Engineer: The target is a bacterial cupin type-2 domain-containing protein.

Target sequence: MPATTFTNLAKEVDIPDDGTISKTLYQDDRLKVVLFGFAAGQELSEHTAAVPAVLQFLDGEATVTLGGDEFVSQPNTFVHMPANLPHSIAAKKPTRMLLLLLKTPK

Starting nanobody, numbered sequentially: QVQLQESGGGLVQAGGSLRLSCTTSGLTRDLHVLSWFRQAPGEEREFVGAIIWVLEATDYADSVKGRFTISRDNAKNTFYLQMNSLKTEDTAVYYCAASTTFRWRYPEKYDYWGQGTQVTVSS

Modelled complex:
């Protein structure tokens, strides 16, 4: 199977003036990779996933909730979340975020 | 064109179970959330739960958490709402809706709605 390569993730989405764009960059039975572009004021509502996940912030600034904790992201912020942890993202300014879903094949 | 049709509503006694279906056609690649809403007479539409397949995630209103489960059968183009431990307060018309939103709890963010199916829970 050939490798999947993106030499500049930030170039893979153009953040809209208003709204949120997502792009699935890679997916197989073990991994799903989605790149988000949030306009300022956009959010990803609080939710849980049945699999562990990684959030990698590329640029921008967003309020992140993880369980009961809250912080403001900066470029290059890295987050690992266990399965079933409630979380949300609210962009304070235009923000790019990479999501990796770590799946277990059955 | 996007079409959604609910089925499976009916009369059930409190404590019982019921499974609603939302048969879909014409879902575009940009659509990534299907939600269930409900509306009792004289009330506004209330969020019940969502399945967000781009995130491989679900979200449920507190009032139904642990009792209701949303699932998807891709082979049948159908989404399900399994309702267990039903209460008289669950009586409502249930709607499925689809969107590209990431604020899935808000009914005004949905452009595609089914016609609704009545669920009546008797004591």
């Amino acid at each position: 199977m050939p490798a999947t390569t993106f030499t500049n993730l930030a170039k893979e989405v153009d953040i809209p003036d208003d709204g949120t764009i997502s792009k699935t960059l890679y997916q197989d039975d073990r991994l799903k990779v989605v790149l988000f572009g949030f306009a300022a004021g956009q959010e990803l509502s609080e939710h849980t996933a049945a699999v562990p996940a990684v959030l990698q912030f590329l640029d921008g600034e967003a309020t992140v909730t993880l369980g009961g904790d809250e912080f403001v992201s900066q470029p290059n912020t890295f987050v690992h979340m266990p399965a079933n942890l409630p979380h949300s993202i609210a962009a304070k300014k235009p923000t790019r975020m990479l999501l990796l879903l770590l799946k277990t094949p059955k | 064109q996007v079409q959604l049709q609910e089925s499976g509503g009916g009369l059930v006694q409190a404590g019982g179970s019921l499974r609603l279906s939302c048969t879909t056609s014409g879902l575009t690649r940009d659509l990534h959330v299907l939600s269930w809403f409900r509306q009792a007479p004289g009330e506004e539409r209330e969020f019940v739960g969502a399945i967000i397949w781009v995130l491989e995630a679900t979200d449920y209103a507190d009032s139904v958490k642990g009792r209701f489960t949303i699932s998807r059968d891709n082979a049948k183009n159908t989404f399900y709402l399994q309702m267990n431990s039903l209460k008289t307060e669950d009586t409502a018309v249930y709607y499925c809706a689809a969107s590209t939103t990431f604020r899935w709890r808000y009914p005004e963010k949905y452009d595609y709605w089914g016609q609704g199916t009545q669920v009546t829970v008797s004591s």

Analyst: All structures and binding outcomes here come from computation, with nothing measured.

Engineer: Can I order the nanobody with Leu55→Met, Glu56→Asp and Trp104→Tyr without worrying about losing binding?

Analyst: No, predicted binding drops sharply. In the starting design, CDR2's Leu55 rests against the target's Phe36, Leu44 and His47, while Glu56 forms salt bridges with the target's Lys32 and Lys103. Trp104, in CDR3, lies against target Ser45 and His47. The variant has no reliable placement, so even these conservative changes seem too much together.

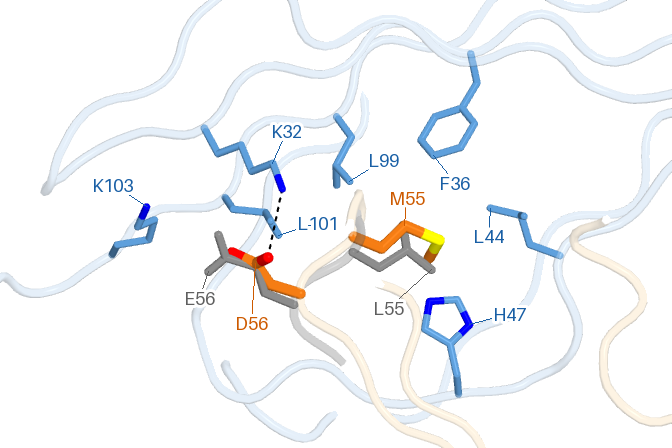
Leu55→Met and Glu56→Asp near target Phe36, Lys32 and Lys103, with old side chains gray, new ones orange and target residues blue. The close-ups each come from a single predicted structure, whose polar contacts are dashed; some don't hold up in repeat predictions, and the text doesn't count them.

Engineer: Would swapping the working design for the Glu56→Tyr, Ala57→Tyr variant improve our hit?

Analyst: No, it is a large predicted setback, with no dependable bound structure. Tyrosine cannot replace Glu56's charge pairing, and a ring may crowd the spot where little Ala57 meets the target's His47. Either could be responsible.

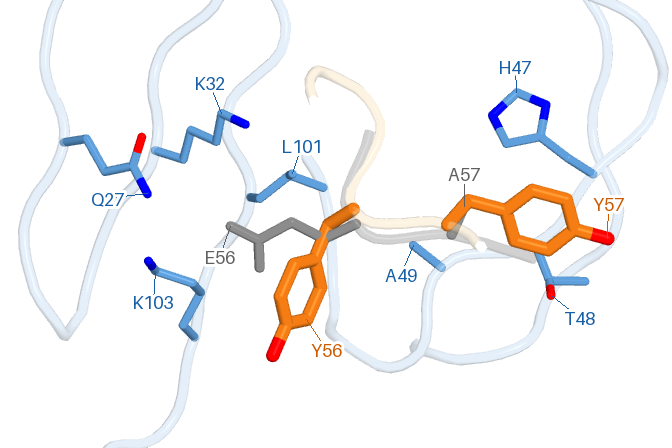
Glu56→Tyr and Ala57→Tyr near target Lys32, Lys103 and His47.

Engineer: Is the Phe102→Leu, Arg103→Lys variant a weaker or stronger partner?

Analyst: Apparently neither, in the models. In CDR3, leucine loses phenylalanine's contact with target Thr20 but keeps Phe36, Leu44 and the backbone hydrogen bonding to Ser45. Lysine preserves arginine's salt bridge to target Glu43. The essential chemistry survives, and the starting sequence remains the working design.

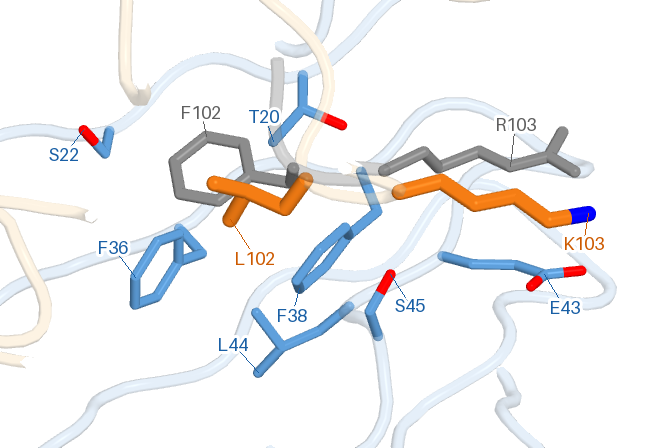
Phe102→Leu and Arg103→Lys beside target Phe36, Glu43, Leu44 and Ser45.

Engineer: What's the binding verdict on Leu55→Asp with Arg103→Pro?

Analyst: Unfavorable: much weaker predicted binding, and no trustworthy pose. Aspartate brings a charge to the target's greasy Phe36 and Leu44. Proline removes the salt bridge to Glu43 and constrains the backbone next to binder residue 102's hydrogen bonds. Both are plausible causes.

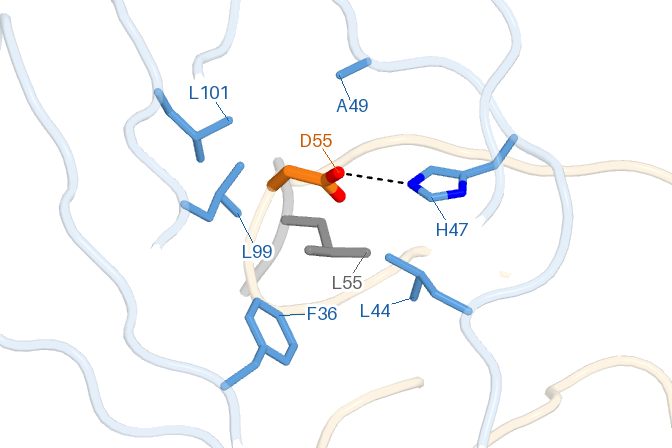
Leu55→Asp near target Phe36, Leu44 and His47.

Engineer: What are Val54→Trp and Phe102→Leu likely to do to binding?

Analyst: Likely diminish it greatly, as the model cannot settle on a complex. CDR2's Val54 touches target Val34 and hydrogen-bonds through its backbone to target Lys32. Leu102 was tolerated earlier, so I suspect tryptophan is too bulky against this strand.

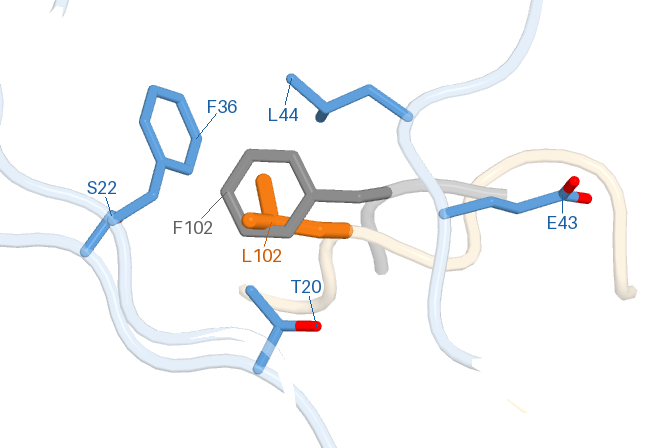
Phe102→Leu near target Thr20, Phe36 and Leu44.

Engineer: Can I order Leu55→Ile with Arg103→Lys without risking binding?

Analyst: Yes, binding is predicted to hold steady. Isoleucine keeps the target's Phe36 and His47 and trades Leu44 for Leu99, remaining in hydrophobic company. The lysine touches target Glu43 without a salt bridge this time, hinting that the bridge is dispensable. The working design stays.

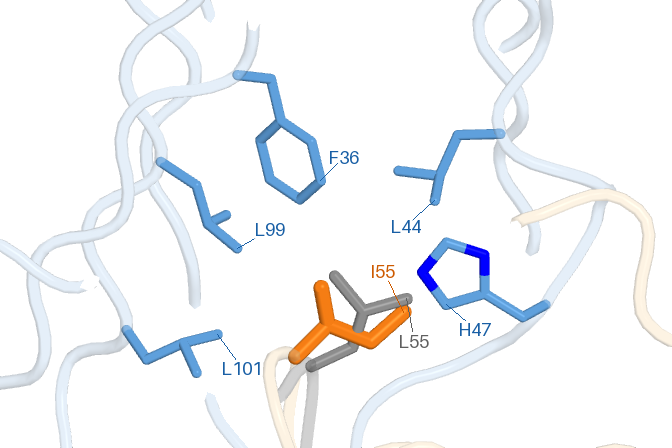
Leu55→Ile among target Phe36, Leu44, His47 and Leu99.

Engineer: Would switching to Leu55→Tyr, Phe102→His and Arg103→Gln improve our hit?

Analyst: No, the models show a setback. Tyr55 keeps the target's Phe36 and Leu44 but loses His47. His102 retains the side-chain contacts but loses the backbone hydrogen bonds to target Ser45, and Gln103 only grazes Gln42 and Glu43. Binder Glu56 also loses its bridge to target Lys32, so both loops appear less well seated.

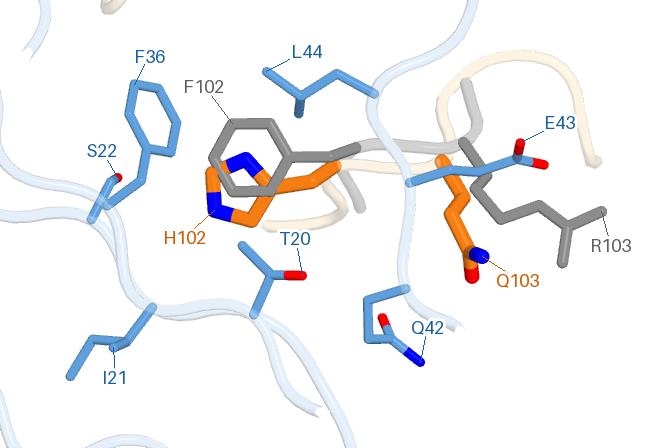
Phe102→His and Arg103→Gln near target Phe36, Gln42, Glu43 and Leu44.

Engineer: Is the Leu55→Gln, Arg103→Gly variant a weaker or stronger partner?

Analyst: Much weaker, the prediction suggests, with no credible docking. Glutamine puts a polar amide against the target's hydrophobic patch, while glycine removes the side chain that met Glu43 and may loosen CDR3. Their effects cannot be separated.

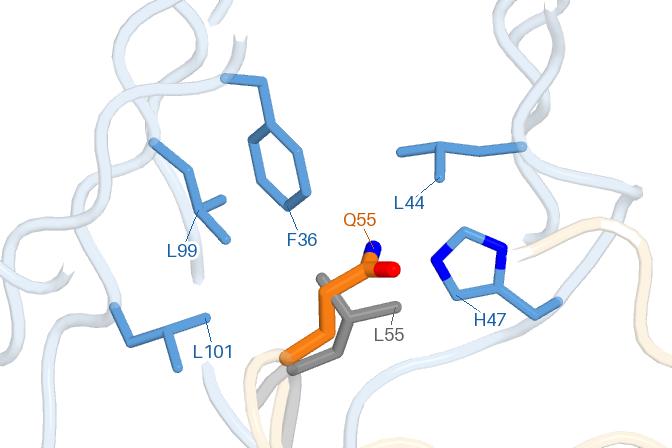
Leu55→Gln near target Phe36, Leu44 and His47.

Engineer: What's the verdict on Val54→Trp with Arg103→His?

Analyst: Unfavorable: far weaker expected binding. Histidine is shorter than arginine and mostly neutral, so it may pair poorly with target Glu43. But Trp54 again appears in a variant with no reliable pose, adding to the suspicion of crowding near target Val34.

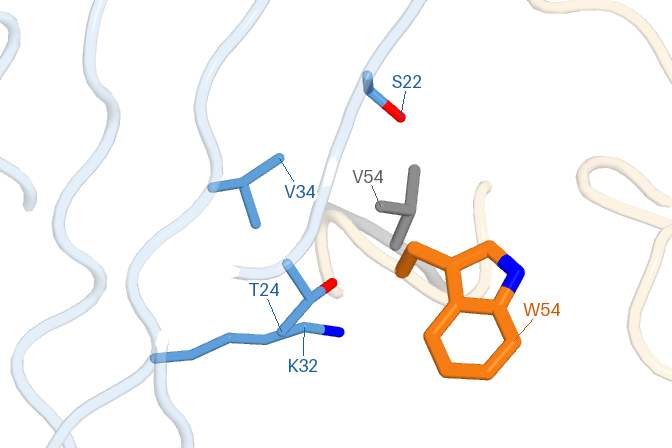
Val54→Trp near target Lys32 and Val34.

Engineer: What are Asp59→Arg and Phe102→His likely to do?

Analyst: Likely cut binding severely, and the modelled placement becomes uncertain. CDR2's Asp59 only brushes target Glu46 and His47, so its contacts explain little. Histidine is more polar than phenylalanine and may suit target Phe36 and Leu44 poorly, though the earlier His102 variant still docked.

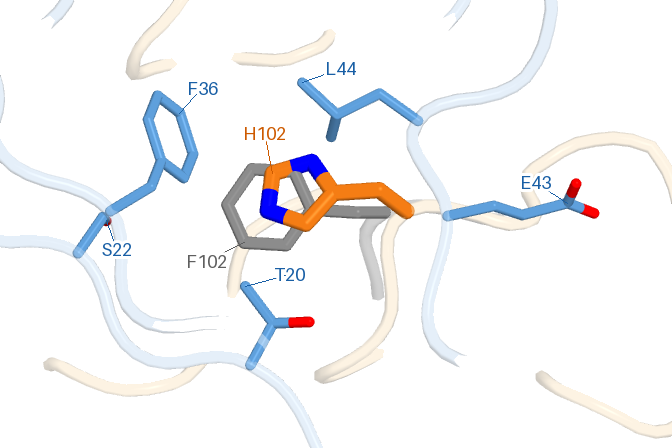
Phe102→His near target Thr20, Phe36 and Leu44.

Engineer: Can I order Val54→Trp, Glu56→His and Phe102→Trp without losing binding?

Analyst: No, expect a steep drop, with no convincing complex. The tryptophans add bulk at positions that both face the target's hydrophobic surface, and His56 gives up the negative charge that paired with its lysines. Any of these might contribute.

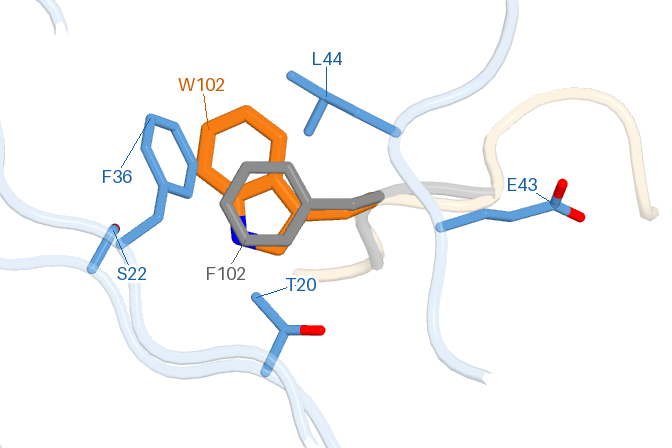
Phe102→Trp near target Thr20, Phe36 and Leu44.

Engineer: Would swapping to Ala57→Val with Arg103→Asp improve our hit?

Analyst: Yes, it is a predicted improvement and becomes the working design. Val57 keeps target His47 and also reaches Ala49. Asp103 sits close to the like-charged Glu43, normally a penalty, but hydrogen-bonds to target Ser45. Elsewhere, binder Val54 reaches Phe36, Trp104 gains a backbone hydrogen bond to Ser45, and CDR1's His32 bonds to the backbone of target Thr20. A closer overall fit may outweigh the repulsion, though neither substitution can be credited alone.

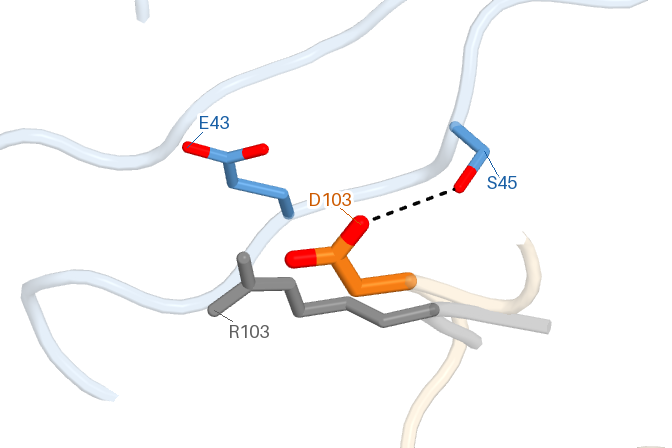
Arg103→Asp beside target Glu43 and Ser45.

Engineer: Is the Phe102→Leu, Asp103→Asn variant weaker or stronger?

Analyst: Stronger, it appears from the models, and both substitutions carry forward. Neutral Asn103 keeps the bond to target Ser45 and hydrogen-bonds to Glu43, where aspartate faced repulsion. Leu102 gives up target Ser22 but holds Thr20, Phe36, Leu44 and the Ser45 backbone pairing. Binder His32 trades its Thr20 hydrogen bond for one to Ser22 and settles against Thr20 and Ile21. The gain belongs to the pair.

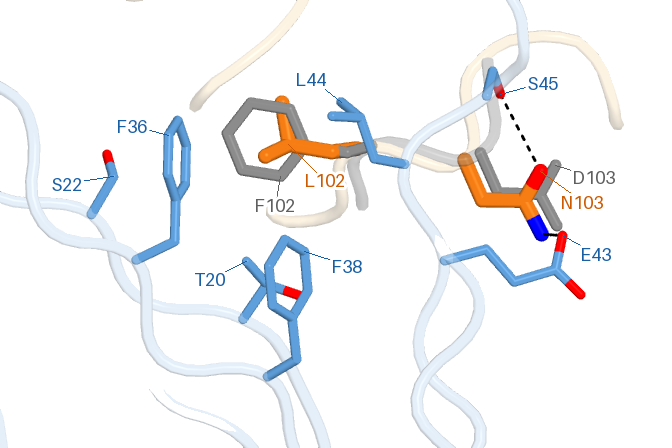
Phe102→Leu and Asp103→Asn beside target Phe36, Glu43, Leu44 and Ser45.

Engineer: What's the verdict on His32→Gln, Trp53→Glu and Trp104→Phe?

Analyst: Indifferent: no real predicted change, so they are not kept. Gln32 still hydrogen-bonds to target Ser22 and adds Thr20's backbone. CDR2's position 53 bonds to target Lys32 through its own backbone, which glutamate does too. Phe104 keeps Ser45 but loses Leu44 and His47. That may be offset by binder Leu55 touching His47 and Asn103 pairing backbones with Glu43.

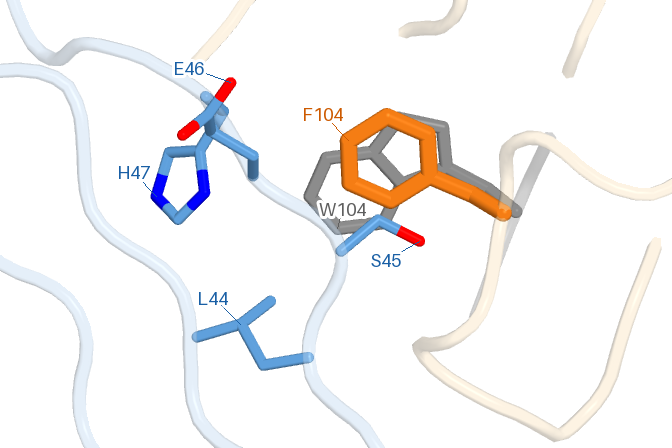
Trp104→Phe near target Leu44, Ser45 and His47.

Engineer: What are Leu55→Glu, Asp59→Glu and Asn103→Arg likely to do?

Analyst: Likely diminish binding greatly, leaving no dependable pose. Arginine gives up Asn103's hydrogen bonding, but it was accommodated in the starting design, and position 59 is peripheral. My main suspect is the charge placed where Leu55 meets target Phe36.

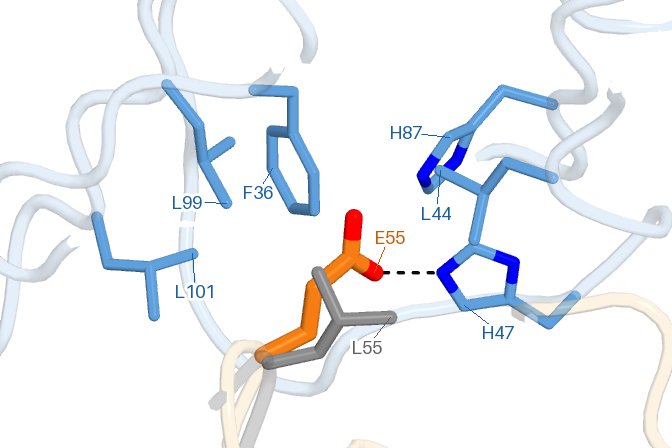
Leu55→Glu near target Phe36, Leu44 and Leu99.

Engineer: Can I order Asn103→Asp with Arg105→Asp without worrying?

Analyst: No, computed binding falls a long way. Asp103 keeps its bond to target Ser45 but again faces Glu43's charge. CDR3's Arg105 skimmed Ser45, whereas Asp105 makes no lasting contact. Together they turn this stretch negative beside the target's Glu43 and Glu46, so repulsion is a reasonable inference.

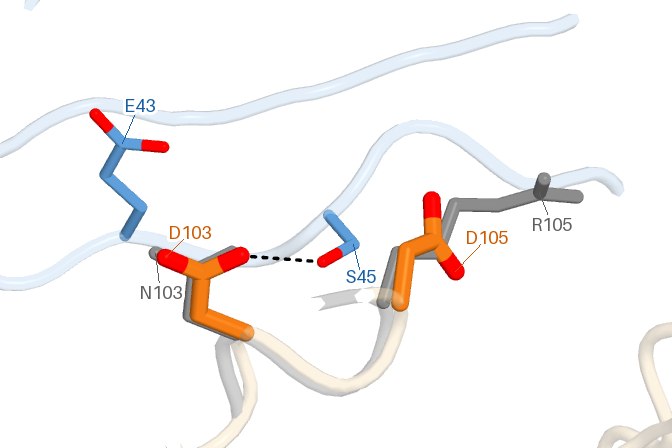
Asn103→Asp and Arg105→Asp near target Glu43 and Ser45.

Engineer: Would switching to Trp53→Glu with Asn103→Asp improve our hit?

Analyst: No, it is a lateral move in the predictions, and the working design stays. Glu53 retains the backbone bond to target Lys32. Asp103, despite the like charge, pairs backbones with target Glu43 and bonds to Ser45, while binder Val57 loses Ala49. Aspartate is thus tolerable at 103, which points to Asp105, or the combined acids, in the previous step.

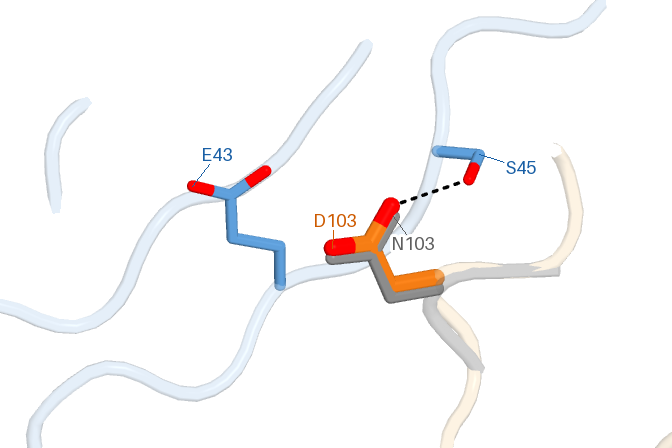
Asn103→Asp beside target Glu43 and Ser45.

Engineer: Is the Thr101→Ser, Arg105→Lys, Tyr106→Arg variant weaker or stronger?

Analyst: Stronger, by prediction, and it becomes the working design. Lys105 lies against target Ser45 and hydrogen-bonds to Glu46's backbone, where arginine made only glancing contact. Binder positions 101 and 106 have no steady target contact before or after. Lysine offers the visible explanation, but the others could help through loop shape or added positive charge.

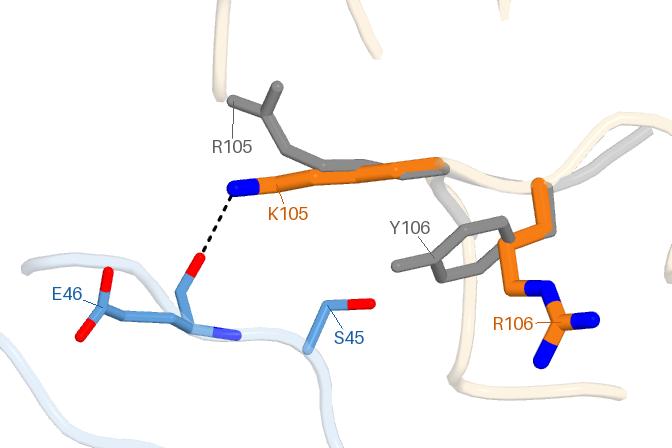
Arg105→Lys and Tyr106→Arg near target Ser45 and Glu46.

Engineer: What's the verdict on Thr100→Ala with Ser101→Phe?

Analyst: Unfavorable: much weaker modelled binding. Position 100 grazes target Thr20 either way. Phe101 makes new contacts with target Gly19 and Gln42, but binder His32 stops resting on Thr20, and Asn103 loses its hydrogen bond and packing with Glu43. The added ring may nudge CDR3 out of place, costing more than it gains.

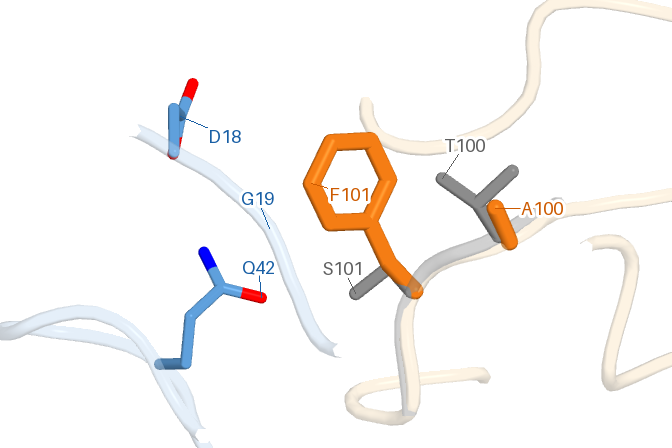
Thr100→Ala and Ser101→Phe near target Asp18, Gly19 and Gln42.

Engineer: Which design comes out best overall?

Analyst: The one carrying Ala57→Val, Thr101→Ser, Phe102→Leu, Arg103→Asn, Arg105→Lys and Tyr106→Arg. It has a confidently modelled interface and is predicted to bind far better than the start.

Final sequence: QVQLQESGGGLVQAGGSLRLSCTTSGLTRDLHVLSWFRQAPGEEREFVGAIIWVLEVTDYADSVKGRFTISRDNAKNTFYLQMNSLKTEDTAVYYCAASTSLNWKRPEKYDYWGQGTQVTVSS

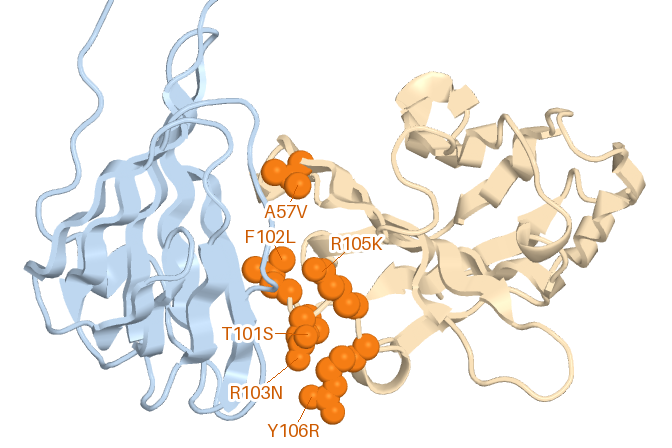
The whole final complex, with the target pale blue, the binder pale orange and side chains that differ from the start as orange spheres.

Engineer: What does this target want from a binder?

Analyst: The predictions favor moderately sized hydrophobic side chains over its Val34, Phe36 and Leu44: valine at binder position 54, leucine or isoleucine at 55, and leucine or phenylalanine at 102. Val57 extends that cover to target His47 and Ala49. Binder Glu56 supplies the negative charge for target Lys32 and Lys103, while position 53 contributes through its backbone.

Along the target's Glu43 to His47 stretch, the models favor hydrogen bonding. That means preserving binder 102's backbone pairing with Ser45, with asparagine or aspartate at 103, an aromatic at 104 and lysine at 105. Histidine or glutamine at binder 32 can bond to target Ser22.

They disfavor large rings at binder 54, 57 and 101, polar or charged residues at 55, histidine at 102, replacing Glu56, and acids at both 103 and 105. Every substitution was made alongside others, so these preferences are inferences from combinations.